# Shaping a nanobody against precorrin-2 C20-methyltransferase

A helical glutamine stands out at this site, because the starting binder both packs against it and hydrogen-bonds to its backbone. The target is bacterial precorrin-2 C20-methyltransferase, possibly one domain of it, and the binder is a 118-residue nanobody. All structures and outcomes here are computed predictions, untested by experiment.

Target sequence: MTTKGRLYGVGVGPGDPELLTVKALRLLQAAPVIAYQSATDKESIARAIVSQYLTGEQIEVPFHLPRALEPEKAKAIYDQEVEPIAQHLAAGRDVVVVCEGDPFFYGSFMYVFTRLSQHYHTEVVPGVSSLMACPVALGVPFTYYNDILTILPAPLPAEELITQLLNTDAAAIMKLGRHFTKVRDILEQLGLASRALYIERATMSQQRIVPLSEVDPAEVPYFAMIVIPSKNRL

Starting nanobody: EVQLVESGGGLVQPGGSLTLSCAASGFSFSSRIEAWYRQAPGKKRELVAAILEKGSLFYMDSVKGRFTISRDNAKNSVYLQMNSLRAEDTAVYYCARKPDPDSPRLSWGQGTLVTVSS

Here is the predicted structure of the unmutated complex.
Amino acid sequence: MTTKGRLYGVGVGPGDPELLTVKALRLLQAAPVIAYQSATDKESIARAIVSQYLTGEQIEVPFHLPRALEPEKAKAIYDQEVEPIAQHLAAGRDVVVVCEGDPFFYGSFMYVFTRLSQHYHTEVVPGVSSLMACPVALGVPFTYYNDILTILPAPLPAEELITQLLNTDAAAIMKLGRHFTKVRDILEQLGLASRALYIERATMSQQRIVPLSEVDPAEVPYFAMIVIPSKNRL
Amino acid sequence: EVQLVESGGGLVQPGGSLTLSCAASGFSFSSRIEAWYRQAPGKKRELVAAILEKGSLFYMDSVKGRFTISRDNAKNSVYLQMNSLRAEDTAVYYCARKPDPDSPRLSWGQGTLVTVSS
């Protein structure tokens, strides 16, 4: 009689391997199965972050959850992609799903979690989000006092971005990519461009900090962030 | 203290026109951001039109070509000219502006009801 394996969703931080938590490292090295999001032909960012800590004896399970699909089509693909993980759990093997940043913050593990957590004991380990890492890498405190921080996906309509930015002390604008020009135009129209700080791939070797006005929109990666820190009044 | 008072709402037939006014009272502050929002019953308050930094204009897609925002600095007033009104324009319309350049929040008026009905 085979006891079911346990599912772990483990945040591995924003890029720097030293931003891995002690608990994440322990679980990662103890697990017989490591799973991670990866497109065909592309190295997983999460796997790359933890590659130096892998034992070499672990079964590796790549999966792919495409982002820009209609919900109905995405559901079927997501059900299929999660199945190899479920098979290992049913066979009694623990599975650690490594997640760039944090597992519950705009991450693909959420879709693994909703499908498998009802059937298998599941534990989720937080990780250092790029939201926390970006202000540190930029060298600026993010929020003071009781200031409101608003986190904004760049794909939102212009009117929604404008409304939110007019009613906040600090902001983080994420998921830039092709939406960068829209966001920069809005920030200029709101008089926020001089406060706005731009960073790509925080804590990774490819990290890039440039003035907002000097960013080439054609070269903006998905993992870029604009940070608008609140003001220190002391 | 700056207070915002909207006026000019009312009942109008489809295809009609209406001009909303928003007067500021109290200590006048030179704001560069002026906006009109609207909220229909059961709906989220949405940005309709704005005068933003350096005088740039924003209009929501459904009102482009029909609505015009303007301001009169001498009267400390903001206007919304609404032409070719449709039933879906029925809402309470709110004037909003930044009370000073460093404020993180908009100041709001009390709203004026616009009803577009046959």
């Amino acid at each position: 009689m085979t006891t079911k394996g346990r599912l772990y969703g483990v945040g591995v931080g924003p890029g720097d391997p030293e931003l891995l938590t002690v608990k994440a490292l322990r679980l990662l090295q103890a697990a017989p199965v490591i799973a991670y999001q990866s497109a065909t032909d592309k190295e997983s960012i999460a796997r790359a972050i933890v590659s130096q800590y892998l034992t070499g004896e672990q079964i590796e399970v790549p999966f792919h959850l495409p982002r820009a699909l209609e919900p109905e089509k995405a559901k079927a693909i997501y059900d299929q992609e999660v199945e190899p993980i479920a098979q290992h759990l049913a066979a009694g093997r623990d599975v650690v799903v490594v997640c760039e940043g944090d597992p519950f913050f705009y991450g693909s593990f959420m879709y693994v979690f909703t499908r498998l957590s009802q059937h298998y004991h599941t534990e989720v380990v937080p990780g250092v989000s790029s939201l926390m890492a970006c202000p540190v890498a930029l060298g600026v405190p993010f929020t003071y006092y009781n200031d409101i921080l608003t986190i904004l996906p760049a794909p939102l309509p212009a009117e929604e971005l404008i409304t939110q930015l007019l009613n906040t002390d600090a902001a983080a604008i994420m998921k830039l990519g092709r939406h960068f020009t829209k966001v920069r135009d809005i920030l200029e129209q709101l008089g926020l461009a001089s406060r706005a700080l731009y960073i790509e791939r925080a804590t990774m070797s490819q990290q890039r900090i440039v003035p907002l006005s000097e960013v080439d929109p054609a070269e903006v990666p998905y993992f870029a962030m604009i940070v608008i820190p609140s003001k220190n009044r002391l | 203290e700056v207070q915002l008072v909207e006026s000019g709402g009312g009942l109008v037939q489809p295809g009609g026109s209406l001009t909303l006014s928003c007067a500021a009272s109290g200590f006048s502050f030179s704001s560069r951001i002026e906006a009109w929002y609207r909220q229909a019953p059961g709906k989220k308050r949405e940005l309709v039109a704005a005068i933003l930094e350096k005088g740039s204009l924003f209009y929501m897609d459904s009102v482009k070509g029909r609505f015009t925002i303007s301001r009169d600095n001498a009267k400390n007033s903001v206007y919304l000219q609404m032409n070719s009104l449709r039933a879906e324009d029925t809402a309470v319309y709110y004037c909003a502006r930044k009370p000073d350049p460093d404020s993180p929040r908009l100041s709001w008026g009390q709203g004026t009801l616009v009803t577009v009905s046959s």

Numbering runs sequentially along each chain, without an antibody scheme. Mutations are always in the binder, and every residue numbered above 118 is the target's.

## Mutant 1: L52R + F58W

In CDR2, L52 rests on the target's Q189 and L190, and F58 on E159 and I162. Once L52R + F58W is in the sequence, predicted affinity is far lower, so we keep the starting design.

No reliable pose emerges. A new charge beside L190 or a bulkier ring beside I162 could be responsible.

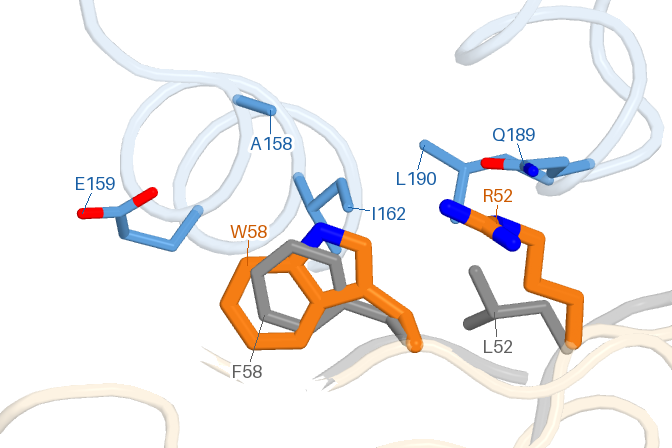
L52R + F58W laid onto the earlier pose near E159, I162, Q189 and L190, with old side chains gray, new ones orange and target residues blue. These views use one predicted model apiece and draw its polar contacts as dashes; the discussion ignores those that don't recur across predictions.

## Mutant 2: E53H + F58E

E53 pairs its backbone with that of Q189 and lies along Q189 to G191, while F58 covers E159 and I162. The computed call is weakened binding, and the starting design stays.

H53 keeps the backbone bond, but E58 touches only I162. Putting a carboxylate near the acidic E159 is a plausible cost.

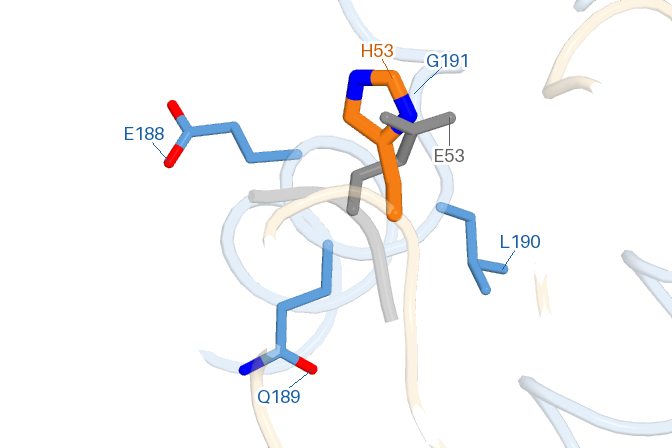
E53H beside Q189, L190 and G191.

## Mutant 3: E53V + P104M

E53 sits against Q189 to G191. In CDR3, P104 touches D169 and bonds backbone to backbone with T168. The model says this pair likely enhances binding, making it the best design so far.

V53 retains the backbone bond to Q189. M104 reaches among L165, T168, L192, R195 and I228, and its backbone bonds to both N167 and T168. Filling this largely hydrophobic pocket probably helps, though the valine may contribute too.

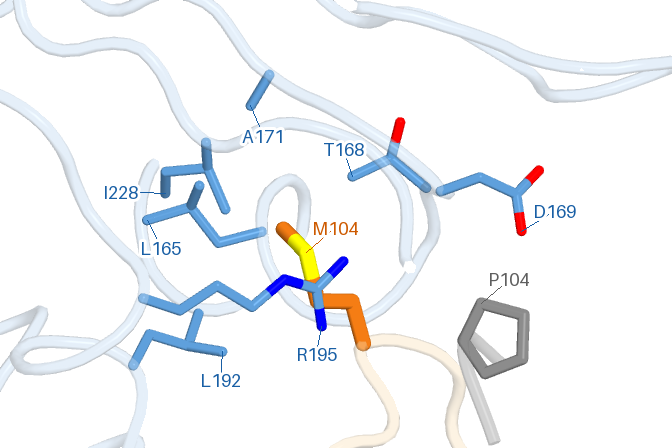
P104M among L165, T168, L192, R195 and I228.

## Mutant 4: F58R + L106N

F58 now leans on E159, while L106 in CDR3 packs against L166 and bonds to its backbone. Predicted binding shows a loss relative to the best design so far, and neither mutation is kept.

R58 hydrogen-bonds to Q189 and N106 to N167, but the framework's Y37 and K44 let go of T163 and E160. The new polar contacts may not repay these losses and the missing leucine packing.

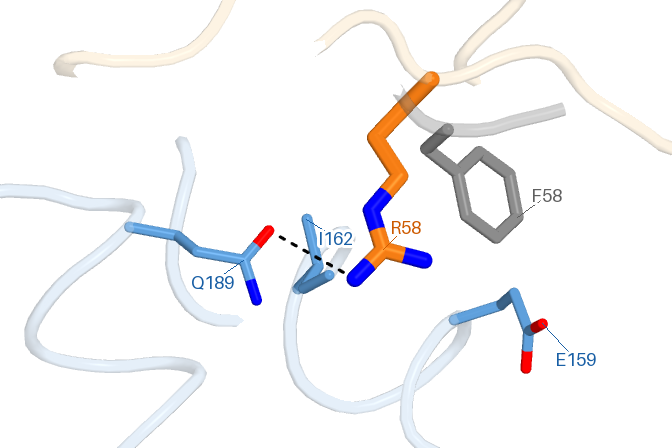
F58R near E159, I162 and Q189.

## Mutant 5: S28T + K98Q + D102E

S28 in CDR1 has no steady target contact. In CDR3, K98 bonds to the L190 backbone, and D102 touches K231 while its backbone bonds to R195. Tighter binding is computed for this mutant, and all three mutations carry forward.

The longer E102 adds a hydrogen bond to S194 and packs against R195, while the binder's R105 gains bonds to N167 and T168. T28 has no steady partner and Q98 only grazes L190. A better-anchored CDR3 may explain the gain, but no single mutation can be credited.

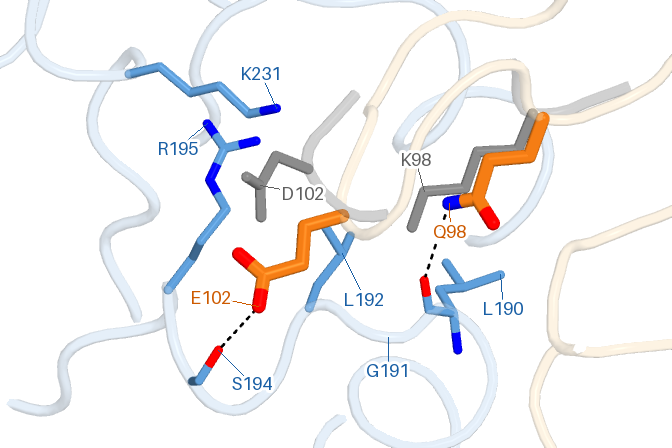
K98Q + D102E near L190, S194, R195 and K231.

## Mutant 6: L52Q + M104L + R105I

L52 touches Q189, M104 fills its pocket, and R105 bonds to N167 and T168 while forming a salt bridge with D169. With these mutations in place, affinity is expected to fall sharply, and they are dropped.

The model cannot place this binder with confidence. Isoleucine cannot reproduce arginine's polar contacts, and branched leucine may fit the pocket poorly, but both explanations are conjecture.

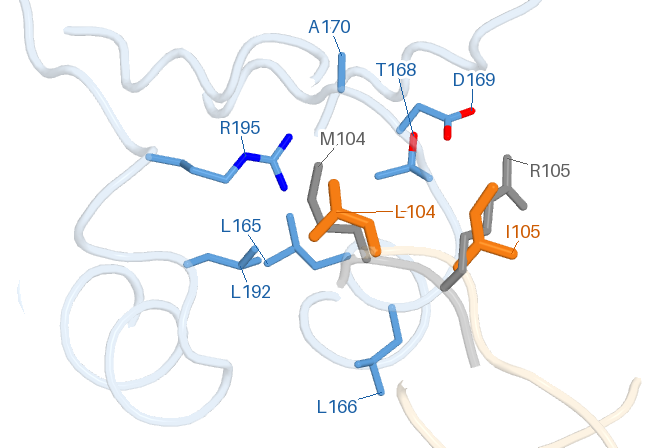
M104L + R105I near L165, T168, D169 and L192.

## Mutant 7: S56Y + E102L + R105Y

S56 in CDR2 brushes Q189, E102 holds S194 and R195, and R105 grips the loop from N167 to D169. The prediction is greatly weakened binding, so mutant 5 stands.

Y56 lies against Q189, and L102 against K231. Y105 hydrogen-bonds to D169 without a salt bridge, and the neighbouring M104 loses L165 and A170. Lost polar bonds and a less well seated methionine could both matter.

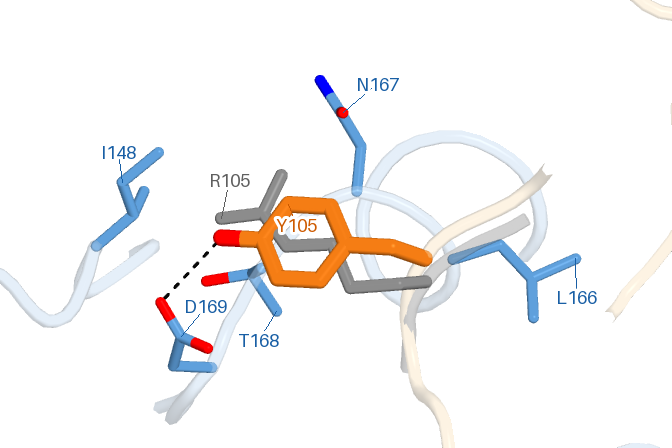
R105Y beside I148, N167, T168 and D169.

## Mutant 8: E102G + R105H

E102 again starts out bonded to S194 and R195, and R105 to the loop bearing D169. According to the model, this pair likely has little effect on binding, and it is not adopted.

G102 keeps the backbone bond to R195, and H105 hydrogen-bonds to T168 and D169. The S194 bond and the salt bridge seem dispensable when these contacts survive.

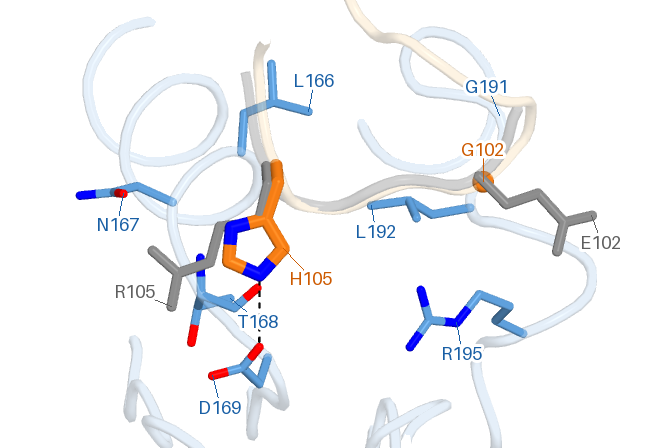
E102G + R105H near T168, D169 and R195.

## Mutant 9: I33V + E34D

In CDR1, I33 touches L166 and L190, while E34 has no lasting contact with the target. Modelled binding shows a gain, and this becomes the best design so far.

V33 keeps only L190, and D34 still has no steady partner. Elsewhere, the binder's K54 gains packing against Q189, and M104 against R195. Shorter side chains may let neighbouring loops settle, but the local contacts do not explain the gain.

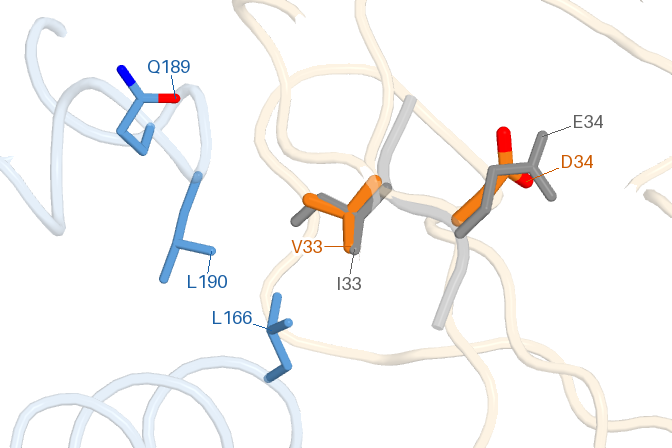
I33V + E34D with L166, Q189 and L190.

## Mutant 10: E102G + R105H

On the new background, E102 still holds S194 and R195, and R105 holds N167 to D169. Computed binding is essentially unaltered, so mutant 9 stays.

G102 and H105 bond as they did in mutant 8. The binder also loses the K54 salt bridge to E188 and the P101 backbone bond to K231, suggesting that neither is essential.

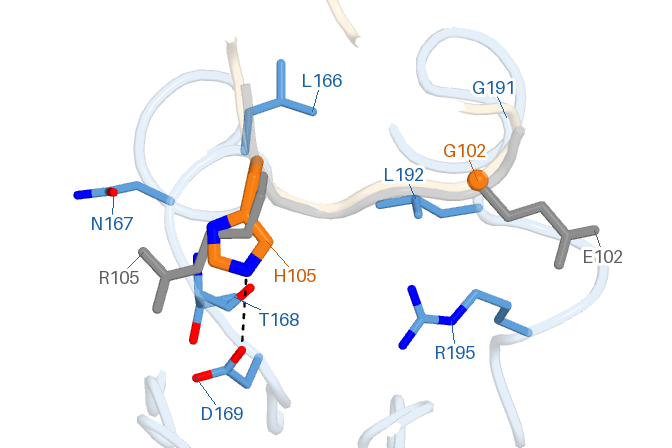
E102G + R105H beside N167, T168, D169 and R195.

## Mutant 11: E102D + R105H

The same residues change, E102 beside S194 and R195, and R105 beside N167 to D169. Once these mutations are in, predicted affinity is about the same, and they are not retained.

D102 keeps the backbone bond to R195 and forms a salt bridge with K231, while H105 again bonds to T168 and D169. This looks like an even exchange of polar contacts.

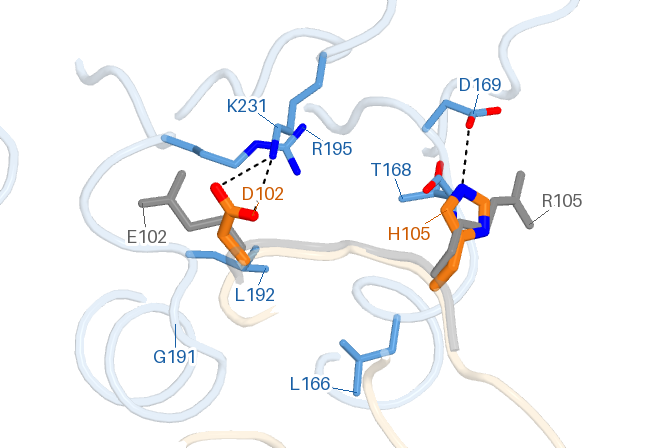
E102D + R105H near T168, D169, R195 and K231.

## Mutant 12: K54R + M104D + R105G

K54 in CDR2 pairs with E188 and touches Q189, M104 occupies the pocket, and R105 pairs with D169. The computed verdict is severely weakened binding, leaving mutant 9 in place.

There is no trustworthy pose to inspect. Burying aspartate among hydrophobic residues should be costly, and glycine offers D169 no side chain, though the effects cannot be separated.

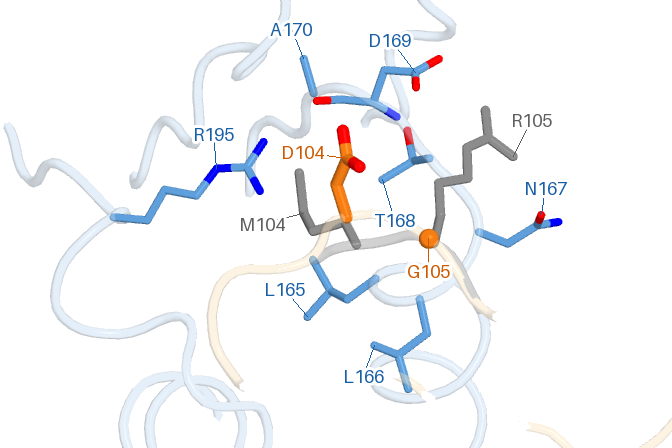
M104D + R105G laid onto the earlier pose near L165, T168, D169 and R195.

## Mutant 13: S56Y + Q98F + S103M

S56 now hydrogen-bonds to Q189, and Q98 to the L190 backbone, while S103 in CDR3 skims L166, L192 and R195. The model indicates that these mutations likely diminish binding greatly, and they are discarded.

Y56 packs against Q189 and F98 against L166, with both hydrogen bonds gone, and M103 scarcely reaches the target. V33 and K54 lose contacts too, so the added bulk may disturb the fit along E188 to L190.

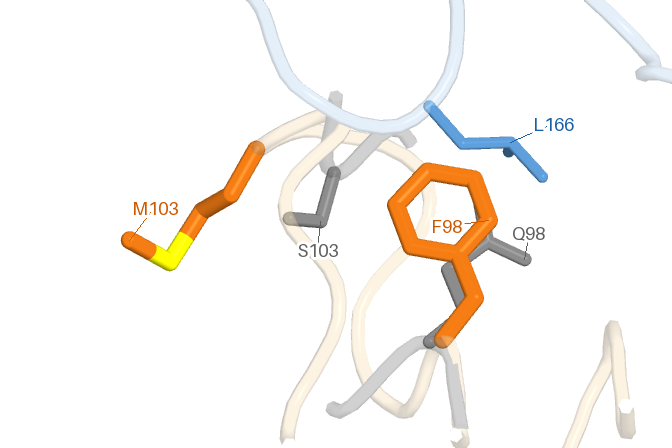
Q98F + S103M near L166, with the old binder laid onto the new pose.

## Mutant 14: M104F + R105H

M104 sits among L165, T168, A170, L192, R195 and I228, with R105 bonded along N167 to D169. The predicted result is a large loss of binding against the best design so far, which stays.

F104 contacts the pocket extensively, but its backbone bond moves from T168 to L166, and H105 merely grazes L166. Since R105H is tolerated in other pairings, the likelier cause is the rigid phenyl ring displacing this stretch of CDR3.

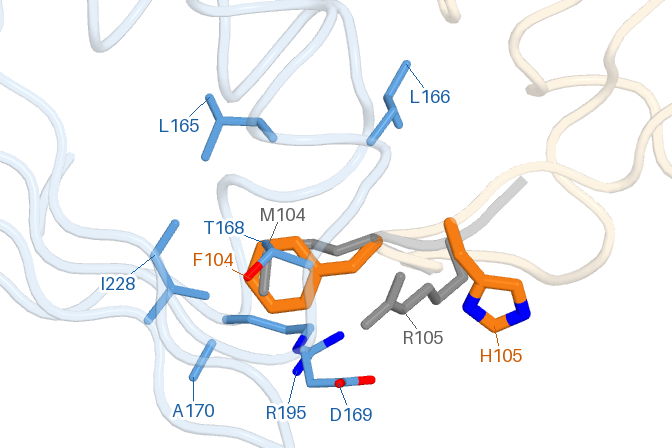
M104F + R105H among L165, L166, T168, D169 and I228.

## Mutant 15: L52G + R105T

L52 rests against Q189, and R105 holds N167 to D169. Much weaker binding is computed for this pair, and it is set aside.

The pose shifts, both new residues make only glancing contact, and the binder's K54 and S56 lose their partners. Shortening side chains in both CDR2 and CDR3 probably removes support for the original orientation.

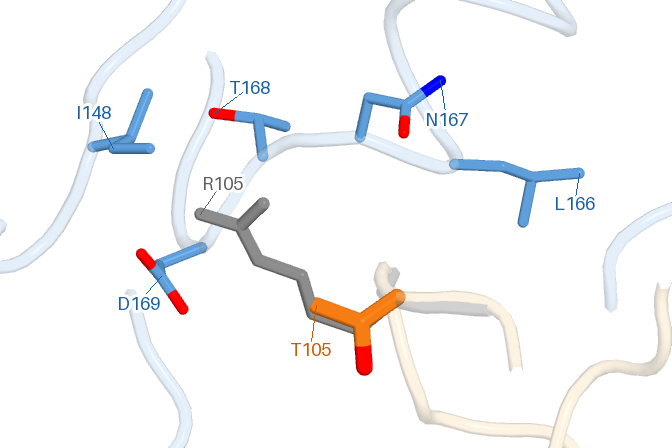
R105T near L166, N167, T168 and D169.

## What this target wants

The overall best is mutant 9, carrying S28T + I33V + E34D + E53V + K98Q + D102E + P104M. It is predicted to bind far better than the start, with a confidently modelled interface.

Final nanobody: EVQLVESGGGLVQPGGSLTLSCAASGFTFSSRVDAWYRQAPGKKRELVAAILVKGSLFYMDSVKGRFTISRDNAKNSVYLQMNSLRAEDTAVYYCARQPDPESMRLSWGQGTLVTVSS

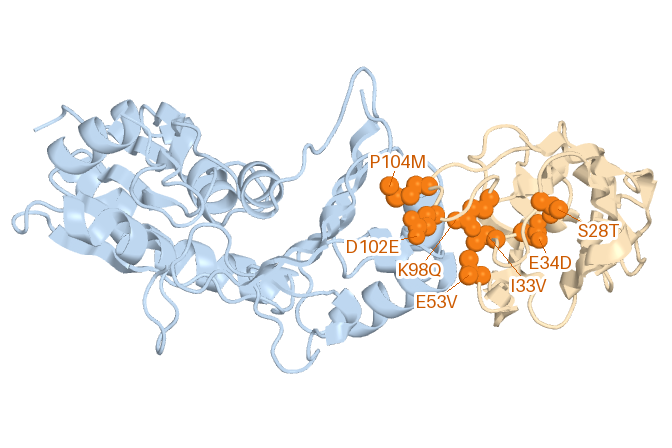
The final complex, with the target pale blue, the binder pale orange and side chains that differ from the start as orange spheres.

The predictions favor a flexible hydrophobic methionine at binder position 104, reaching toward L165, L192 and I228 while its backbone bonds to N167 and T168. Position 105 suits a side chain that bonds to both T168 and D169, either arginine or, with M104 present, histidine. Position 102 appears permissive, accepting glutamate, aspartate or glycine with its backbone bond to R195 intact.

Along the target's E188 to G191, the favored design packs with aliphatic V33, L52 and V53, keeps the backbone bond from position 53, and hydrogen-bonds through S56 and Q98. Hydrophobic F58 and L106 cover E159 and L166.

The predictions argue against charge or an aromatic ring at 104, charge at 58, bulky rings at 56 and 98, replacing L52, and giving up the polar grip at 105. Each of these warnings is inferred from mutations made in combination.